Nanobody mutations against a DUF1330 domain-containing protein

The target is a bacterial DUF1330 domain-containing protein: MPKGYIVAMYREVKDPKRLAAYAELAGQAIKEAGAKILVRGGRVKALESAVEERTVILEFPSFDAALEYFEGPSYQKALAALGEGAVVRELRAVEGVD

The starting binder is a nanobody, numbered, like the target, sequentially along the chain shown: QVQLQESGGGLVQAGGSLRLSCAASGNILSDYDMGWYRQAPGKEREFVASIDNNGYAKYADSVKGRFTISRDNAKNTVYLQMNSLKPEDTAVYYCAVGFWVSPRQGNVWPYWGQGTQVTVSS

Predicted starting complex, target first:
Amino acid sequence: MPKGYIVAMYREVKDPKRLAAYAELAGQAIKEAGAKILVRGGRVKALESAVEERTVILEFPSFDAALEYFEGPSYQKALAALGEGAVVRELRAVEGVD
Amino acid sequence: QVQLQESGGGLVQAGGSLRLSCAASGNILSDYDMGWYRQAPGKEREFVASIDNNGYAKYADSVKGRFTISRDNAKNTVYLQMNSLKPEDTAVYYCAVGFWVSPRQGNVWPYWGQGTQVTVSS
């Protein structure tokens, strides 16, 4: 079964304290989902036309597991703590290869 | 919430050394960055050094070659070894915990310690 991935790129952090509160709760949701943190805030180098932005990559047992994590009550509690406007980011779920 | 406690400050003669420590406690993620800033009387707080989750360090030009930042992730502790101290290094030194965002924004630092005084006499 192919793994699922959530990929986030942070363009801007407007409220660092809310981001920190979000990150704590999201960390709990990641553990509950059995997800693996592959990338979270390591160095970024733009190789072609990219923007160097804080990047997070999470691995899940499947694409559907990634969606269940995002829609689940534990992660939604983290989103509520983040609130509107604390960050500007892109977030997507993608299916990997087997 | 994260609490930061600096220690190791004091009075030292020019040319001497000090080692600052900062222990972080509370609900901290293992992927946070740690840093040191300093503020001399009448001046803006300025960057000294930072170290990311993987141990990659950055330094202000004024301290390169004299100061070394390191971290012990098991203890959630960051250190600043300060050698060849000069009177210009006299300041309150603050520990910070946060995240790198981008070259434009740099790090954001939601958590700060209360500071420790370093005084370098000539």

Structures and binding outcomes here are all computed, not measured, and any of them could be wrong.

The first mutant carried Y111R, in CDR3 of the binder. In the starting design, which served as the first parent, Tyr111 rested against Ala20 on a helix of the target. Predicted affinity was far lower, and the parent was kept. The model gave no reliable placement for the mutant, so the new contacts of Arg111 cannot be read. A plausible reason is that a long, charged side chain is a poor replacement for an aromatic ring beside a small, nonpolar alanine.

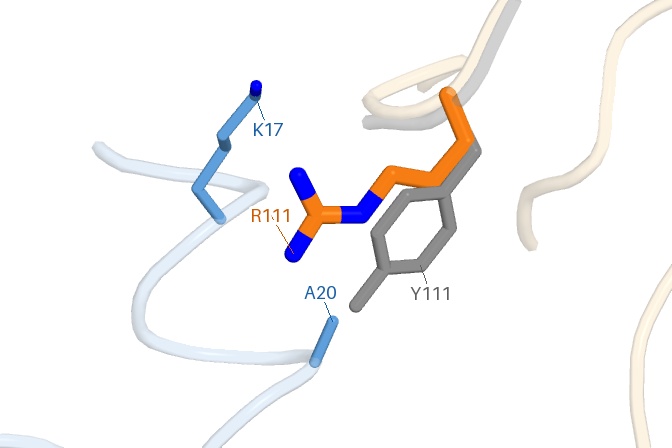
Close-up of Y111R laid onto the parent's pose, with the old side chain in gray, the new one in orange, and target residues Lys17 and Ala20 in blue. In every panel, a dashed line is a polar contact in that particular model; the description keeps to bonds found in a majority of the models.

The next mutant carried D31Y, in CDR1. Asp31 lay against the target's Arg40, a strand residue, and formed a salt bridge with it. Predicted affinity was higher, and D31Y was carried into the new parent. Tyr31 gave up the salt bridge but covered both Arg40 and Glu24 of the target. Its neighbor Tyr32 now touched Ala20 and hydrogen-bonded to Glu24, while binder residue Asn27 lost its contacts with Glu24 and Tyr56 lost a hydrogen bond to Arg43. The broad aromatic side chain probably made up for the lost charge pair by covering more of the target.

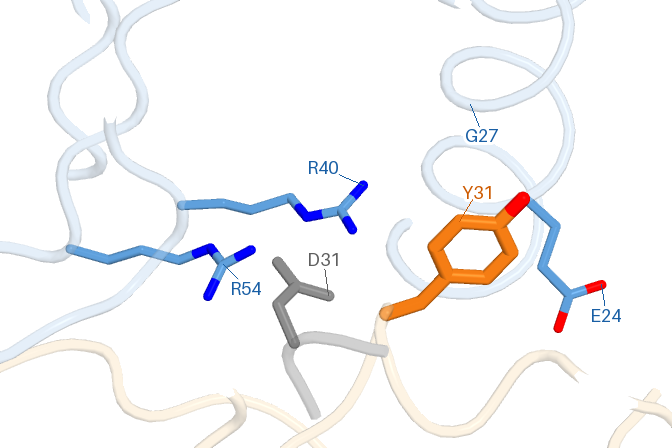
Close-up of D31Y with target residues Glu24, Gly27, Arg40 and Arg54.

Q105F/Y111F changed two CDR3 positions together. In the parent, the side chain of Gln105 hydrogen-bonded to the backbone of the target's Val13 and lay against that residue, while Tyr111 rested on Ala20. This mutant had far lower predicted affinity, so neither mutation was kept. Phe105 sat against Val13 and Pro16 but could not replace the side-chain hydrogen bond, and Phe111 moved to Glu24. The whole binder shifted, and Tyr32 lost its contacts with Ala20 and Glu24. Losing polar groups at both positions may have contributed, but the pair does not show which mutation mattered more.

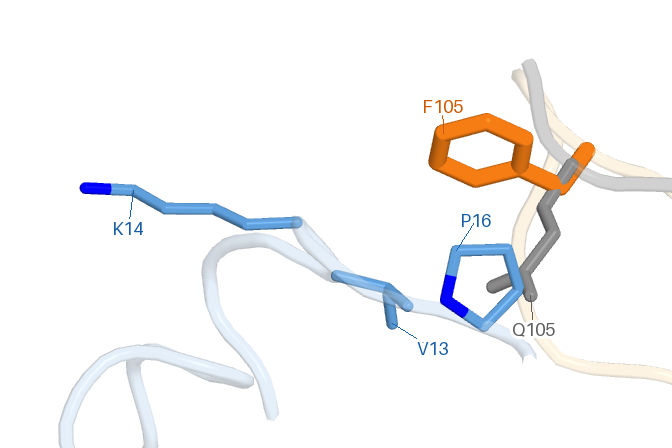
Close-up of Q105F, with the old binder laid onto the new pose and target residues Val13, Lys14 and Pro16 drawn.

S30Q was a single mutation in CDR1. Ser30 reached the target through its backbone, which hydrogen-bonded to Arg40. Predicted affinity was essentially unchanged, and the parent stayed as it was. Gln30 kept only a marginal contact with Arg40. Since the original interaction came from the backbone, the serine side chain itself probably contributed little.

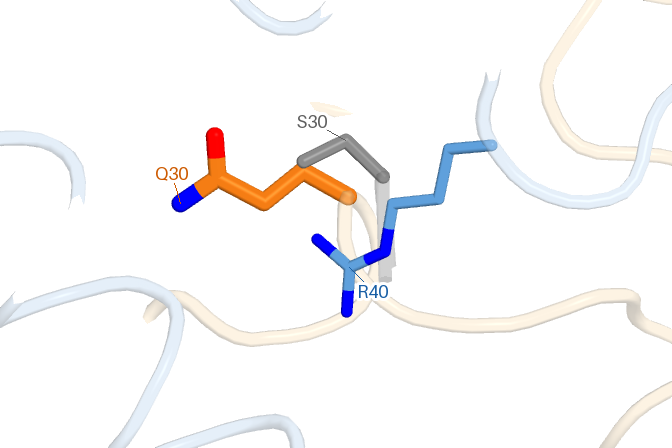
Close-up of S30Q with target residue Arg40.

In the P110K mutant, the altered residue was Pro110, near the end of CDR3, which lay against Pro16 and Lys17 at the start of a target helix. The outcome was a far lower predicted affinity, and proline was retained. The mutant could not be placed with confidence, so there are no new contacts to interpret. Charge offers a likely explanation: the mutation brought a second positive side chain close to the target's Lys17.

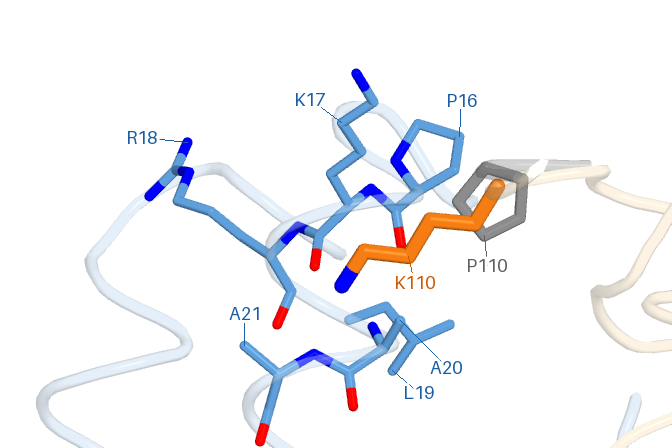
Close-up of P110K laid onto the parent's pose, with target residues Pro16, Lys17, Arg18, Leu19, Ala20 and Ala21.

W100E/P110V again altered CDR3 at two places. Trp100 lay across the target's Val44, Glu52, Glu53 and Arg54, and Pro110 touched Pro16 and Lys17. Predicted affinity fell steeply, and the parent was unchanged. Glu100 retained a backbone hydrogen bond to Arg54 but lost the broad contact made by tryptophan, while Val110 only grazed Ala20 and Glu24. The pose also moved: binder residue Phe99 left Leu19 for Glu24 and Arg40. Placing a negative charge near Glu52 and Glu53 was probably unfavorable, although the effect of W100E cannot be separated from that of P110V.

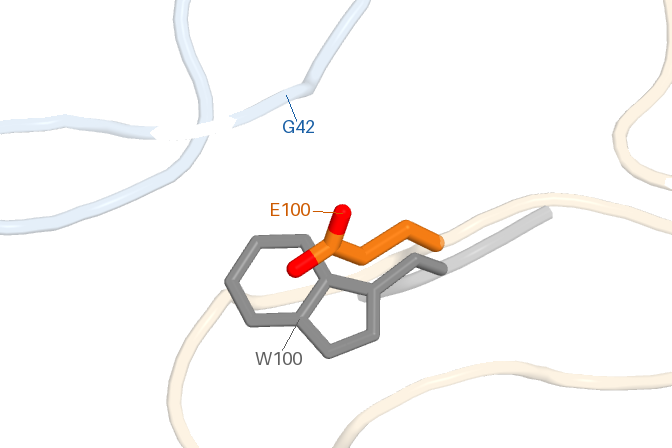
Close-up of W100E, with the old binder laid onto the new pose and target residue Gly42 drawn.

Y56Q altered CDR2, where Tyr56 lay against Arg43 in a target loop. Predicted affinity was far lower, and Tyr56 remained in the parent. Gln56 made no lasting contact with the target. The disturbance also reached CDR3, where Trp100 lost its contact with Glu52 and Gln105 lost its packing against Val13. Glutamine lacks the aromatic surface that tyrosine offered to the arginine, which may be why it was a poor substitute.

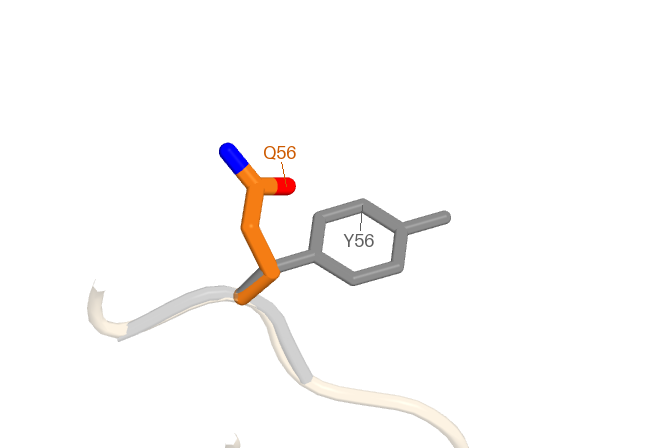
Close-up of Y56Q, with the old binder laid onto the new pose and no target residue close enough to be drawn.

The mutant Y31D/N53S combined changes in CDR1 and CDR2. Tyr31 covered Glu24 and Arg40 of the target, and the side chain of Asn53 hydrogen-bonded to the backbone of Arg40. Predicted affinity was lower, and both original residues were kept. Asp31 formed a salt bridge with Arg40, but Ser53 had no stable contact, and Tyr32 lost its contacts with Ala20 and Glu24. Asn27 did regain contact with Glu24. The charge pair apparently did not offset what was lost, though the shares of the two mutations are unknown.

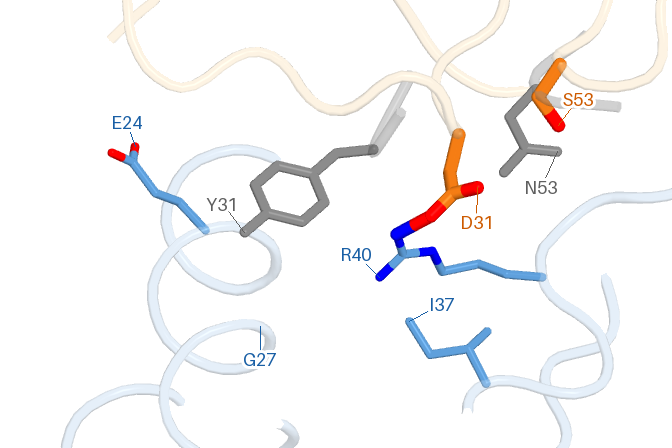
Close-up of Y31D/N53S with target residues Glu24, Gly27, Ile37 and Arg40.

V101Y replaced a small CDR3 side chain with a large one. Val101 sat against the target's Val13, and its backbone shared a hydrogen bond with the backbone of Arg54. The prediction was a much lower affinity, so valine was kept. No dependable pose emerged for the mutant. The simplest inference is one of size: tyrosine may be too bulky for the space valine occupied.

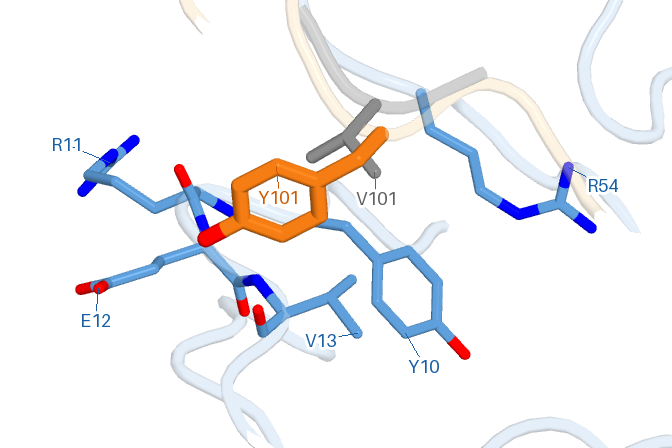
Close-up of V101Y laid onto the parent's pose, with target residues Tyr10, Arg11, Glu12, Val13 and Arg54.

Q105E was a change of charge with little change in size. Gln105 touched Val13 and used its side chain to hydrogen-bond to that residue's backbone. Predicted affinity dropped by a large margin, and glutamine stayed in the parent. The model did not settle on a trustworthy position for the mutant. The new negative charge lay in the neighborhood of the target's Glu12, so repulsion is a reasonable suspicion.

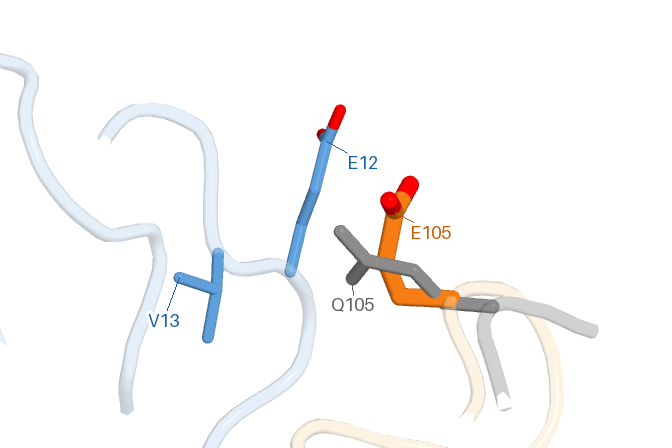
Close-up of Q105E laid onto the parent's pose, with target residues Glu12 and Val13.

L29D/S102N joined a CDR1 mutation to one in CDR3. In the parent, Leu29 had no stable contact with the target, and Ser102 came only marginally close to Glu52. Predicted affinity was higher, and both mutations entered the new parent. Asp29 formed a salt bridge with Arg40 and touched Ala23, while the side chain of Asn102 hydrogen-bonded to the backbone of Arg11. Around them, Asn27 regained its contacts with Glu24, and Tyr31 moved from Glu24 to Ile37 while Tyr32 lost its contacts with Ala20 and Glu24. Both new polar contacts suit their partners, but the gain belongs to the pair, not to either mutation alone.

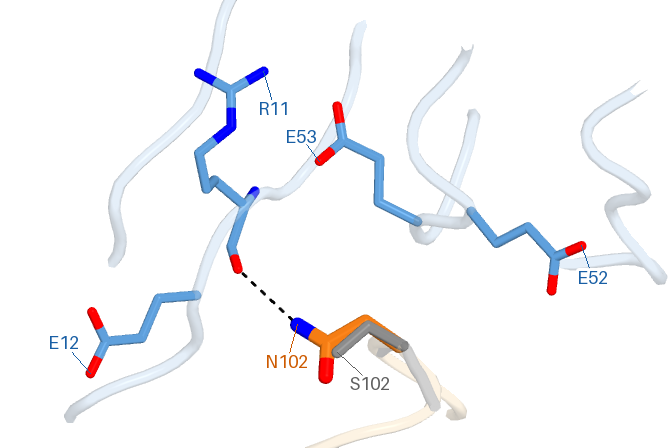
Close-up of S102N with target residues Arg11, Glu12, Glu52 and Glu53.

Q105V placed a nonpolar side chain at position 105. In this parent, Gln105 lay against Glu12 and its side chain hydrogen-bonded to the backbone of Val13. Predicted affinity was far lower, and Gln105 was retained. The mutant's pose was too uncertain to interpret. Valine cannot form a side-chain hydrogen bond, which probably left the backbone of Val13 without its partner.

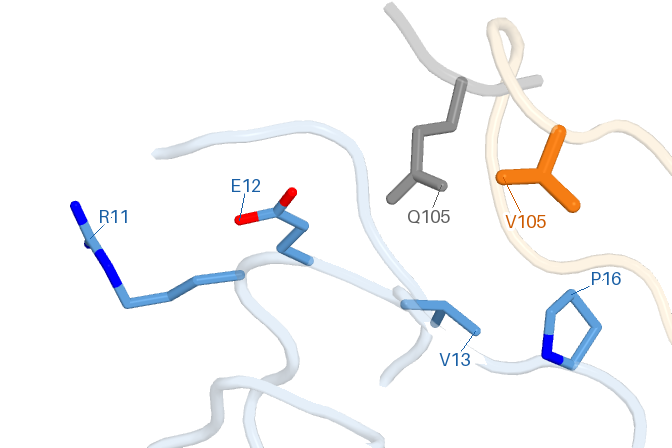
Close-up of Q105V with target residues Arg11, Glu12, Val13 and Pro16.

Q105N kept the same amide group on a shorter side chain. The parent's Gln105 still touched Glu12 and hydrogen-bonded to the backbone of Val13. Predicted affinity was lower, and the mutation was not carried forward. Asn105 held no stable contact with the target, and Val101 lost its contact with Glu12. The right chemical group was present, but the shorter side chain probably could not reach.

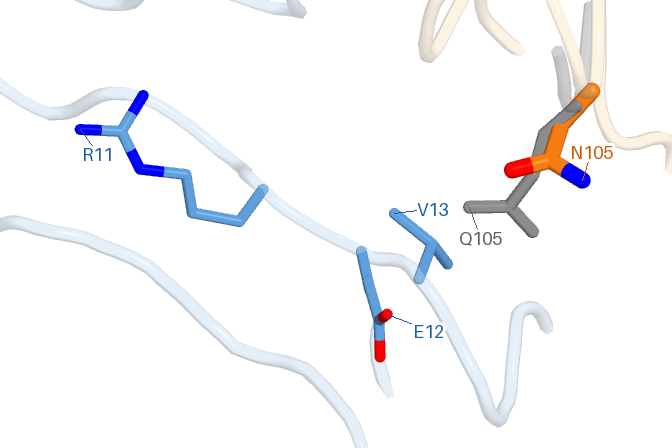
Close-up of Q105N with target residues Arg11, Glu12 and Val13.

P110A trimmed the side chain at position 110. Pro110 touched Pro16, Lys17 and Ala20 of the target, and its backbone hydrogen-bonded to Lys17. Predicted affinity was higher, and alanine became part of the new parent. Ala110 itself touched only Pro16, and the backbone hydrogen bond was gone, as was the contact between Asp29 and Ala23. Tyr111, however, now reached Lys17. These contacts do not fully explain the gain; the smaller residue may have let its neighbor settle better.

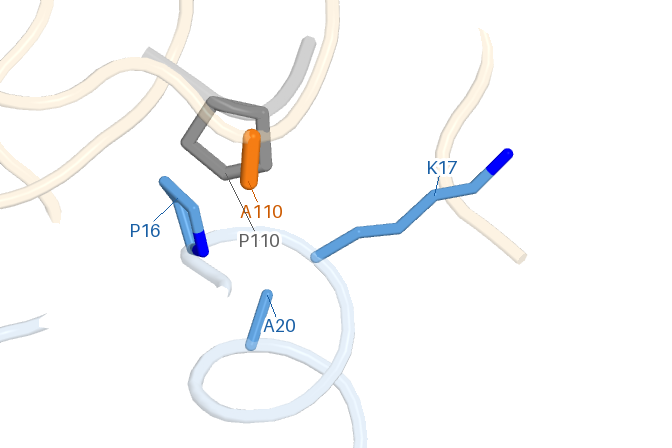
Close-up of P110A with target residues Pro16, Lys17 and Ala20.

Y111K exchanged an aromatic side chain for a flexible, positively charged one. Tyr111 lay against Lys17 and Ala20 on the target helix. Predicted affinity was lower, and tyrosine was kept. Lys111 found no stable contact. Like charges offer a likely reason, since the new lysine faced the target's own Lys17 and had no aromatic surface to lay against Ala20.

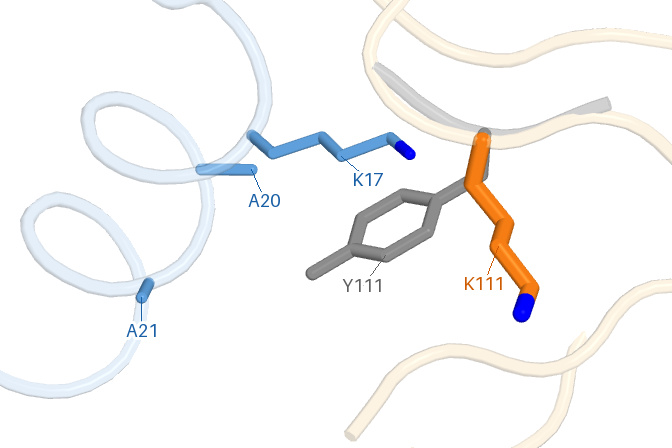
Close-up of Y111K with target residues Lys17, Ala20 and Ala21.

Y31D/V101Y changed CDR1 and CDR3 together. Tyr31 touched Ile37 and Arg40, while Val101 lay against Glu12 and Val13 and shared a backbone-to-backbone hydrogen bond with Arg54. Predicted affinity was far lower, and the parent was kept. Asp31 made only slight contact with Arg40. Tyr101 preserved the backbone hydrogen bond and touched Tyr10, Val13, Leu19 and Arg54, but Tyr56 lost its packing against Arg43 and Phe99 lost Leu19. The bulk of Tyr101 may have displaced its neighbors, though the two mutations cannot be judged separately here.

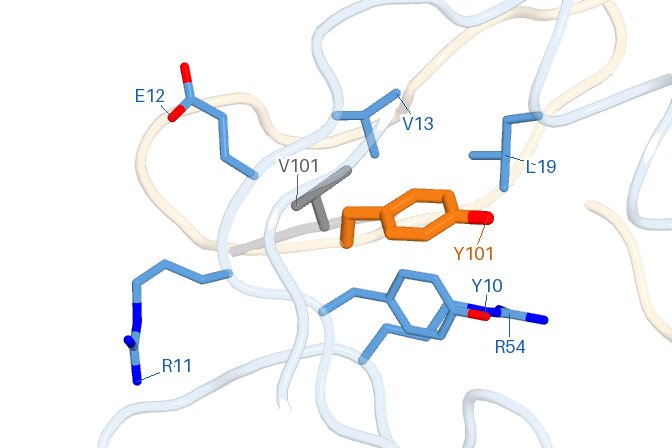
Close-up of V101Y with target residues Tyr10, Arg11, Glu12, Val13, Leu19 and Arg54.

The best design overall was therefore the parent carrying D31Y/L29D/S102N/P110A, with a predicted affinity far higher than that of the starting nanobody: QVQLQESGGGLVQAGGSLRLSCAASGNIDSYYDMGWYRQAPGKEREFVASIDNNGYAKYADSVKGRFTISRDNAKNTVYLQMNSLKPEDTAVYYCAVGFWVNPRQGNVWAYWGQGTQVTVSS

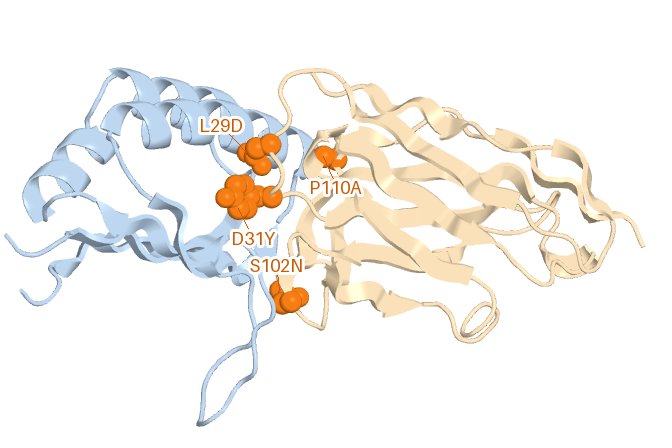
The whole final complex, with the target in pale blue, the binder in pale orange, and the side chains that differ from the start as orange spheres.

Taken together, the predictions favor a binder that lays aromatic side chains over the target's helix and arginines and places a few well-matched polar groups between them. At position 31, tyrosine over Arg40 was favored over aspartate, most clearly in the single mutation. Position 29 is a better candidate for the acid: Asp29 paired with Arg40 in the best design, although its benefit was seen only together with Asn102, which hydrogen-bonds to the backbone of Arg11. At position 56, the predictions favor tyrosine against Arg43 over glutamine.

Position 105 was the most exacting of those explored. Glutamine, neutral and long enough to hydrogen-bond to the backbone of Val13, was favored over glutamate, valine and asparagine, and phenylalanine also fared poorly in a double mutant. Position 101 favored compact valine, as tyrosine did badly both alone and in combination. Along the helix, position 111 favored tyrosine near Lys17 and Ala20 over arginine or lysine, and position 110 favored small alanine over proline, with lysine far worse. Trp100 spans Val44, Glu52, Glu53 and Arg54 in the best design; replacing it with glutamate was unfavorable, but only in a mutant that also changed position 110. Position 30 appeared tolerant, at least of glutamine.

What to avoid follows from the same predictions: positive charge on the binder near Lys17, negative charge near Glu12 and probably near Glu52 and Glu53, and extra bulk at position 101. A new contact or salt bridge is not enough by itself, because several mutants gained one and still had lower predicted affinity when neighboring contacts were lost.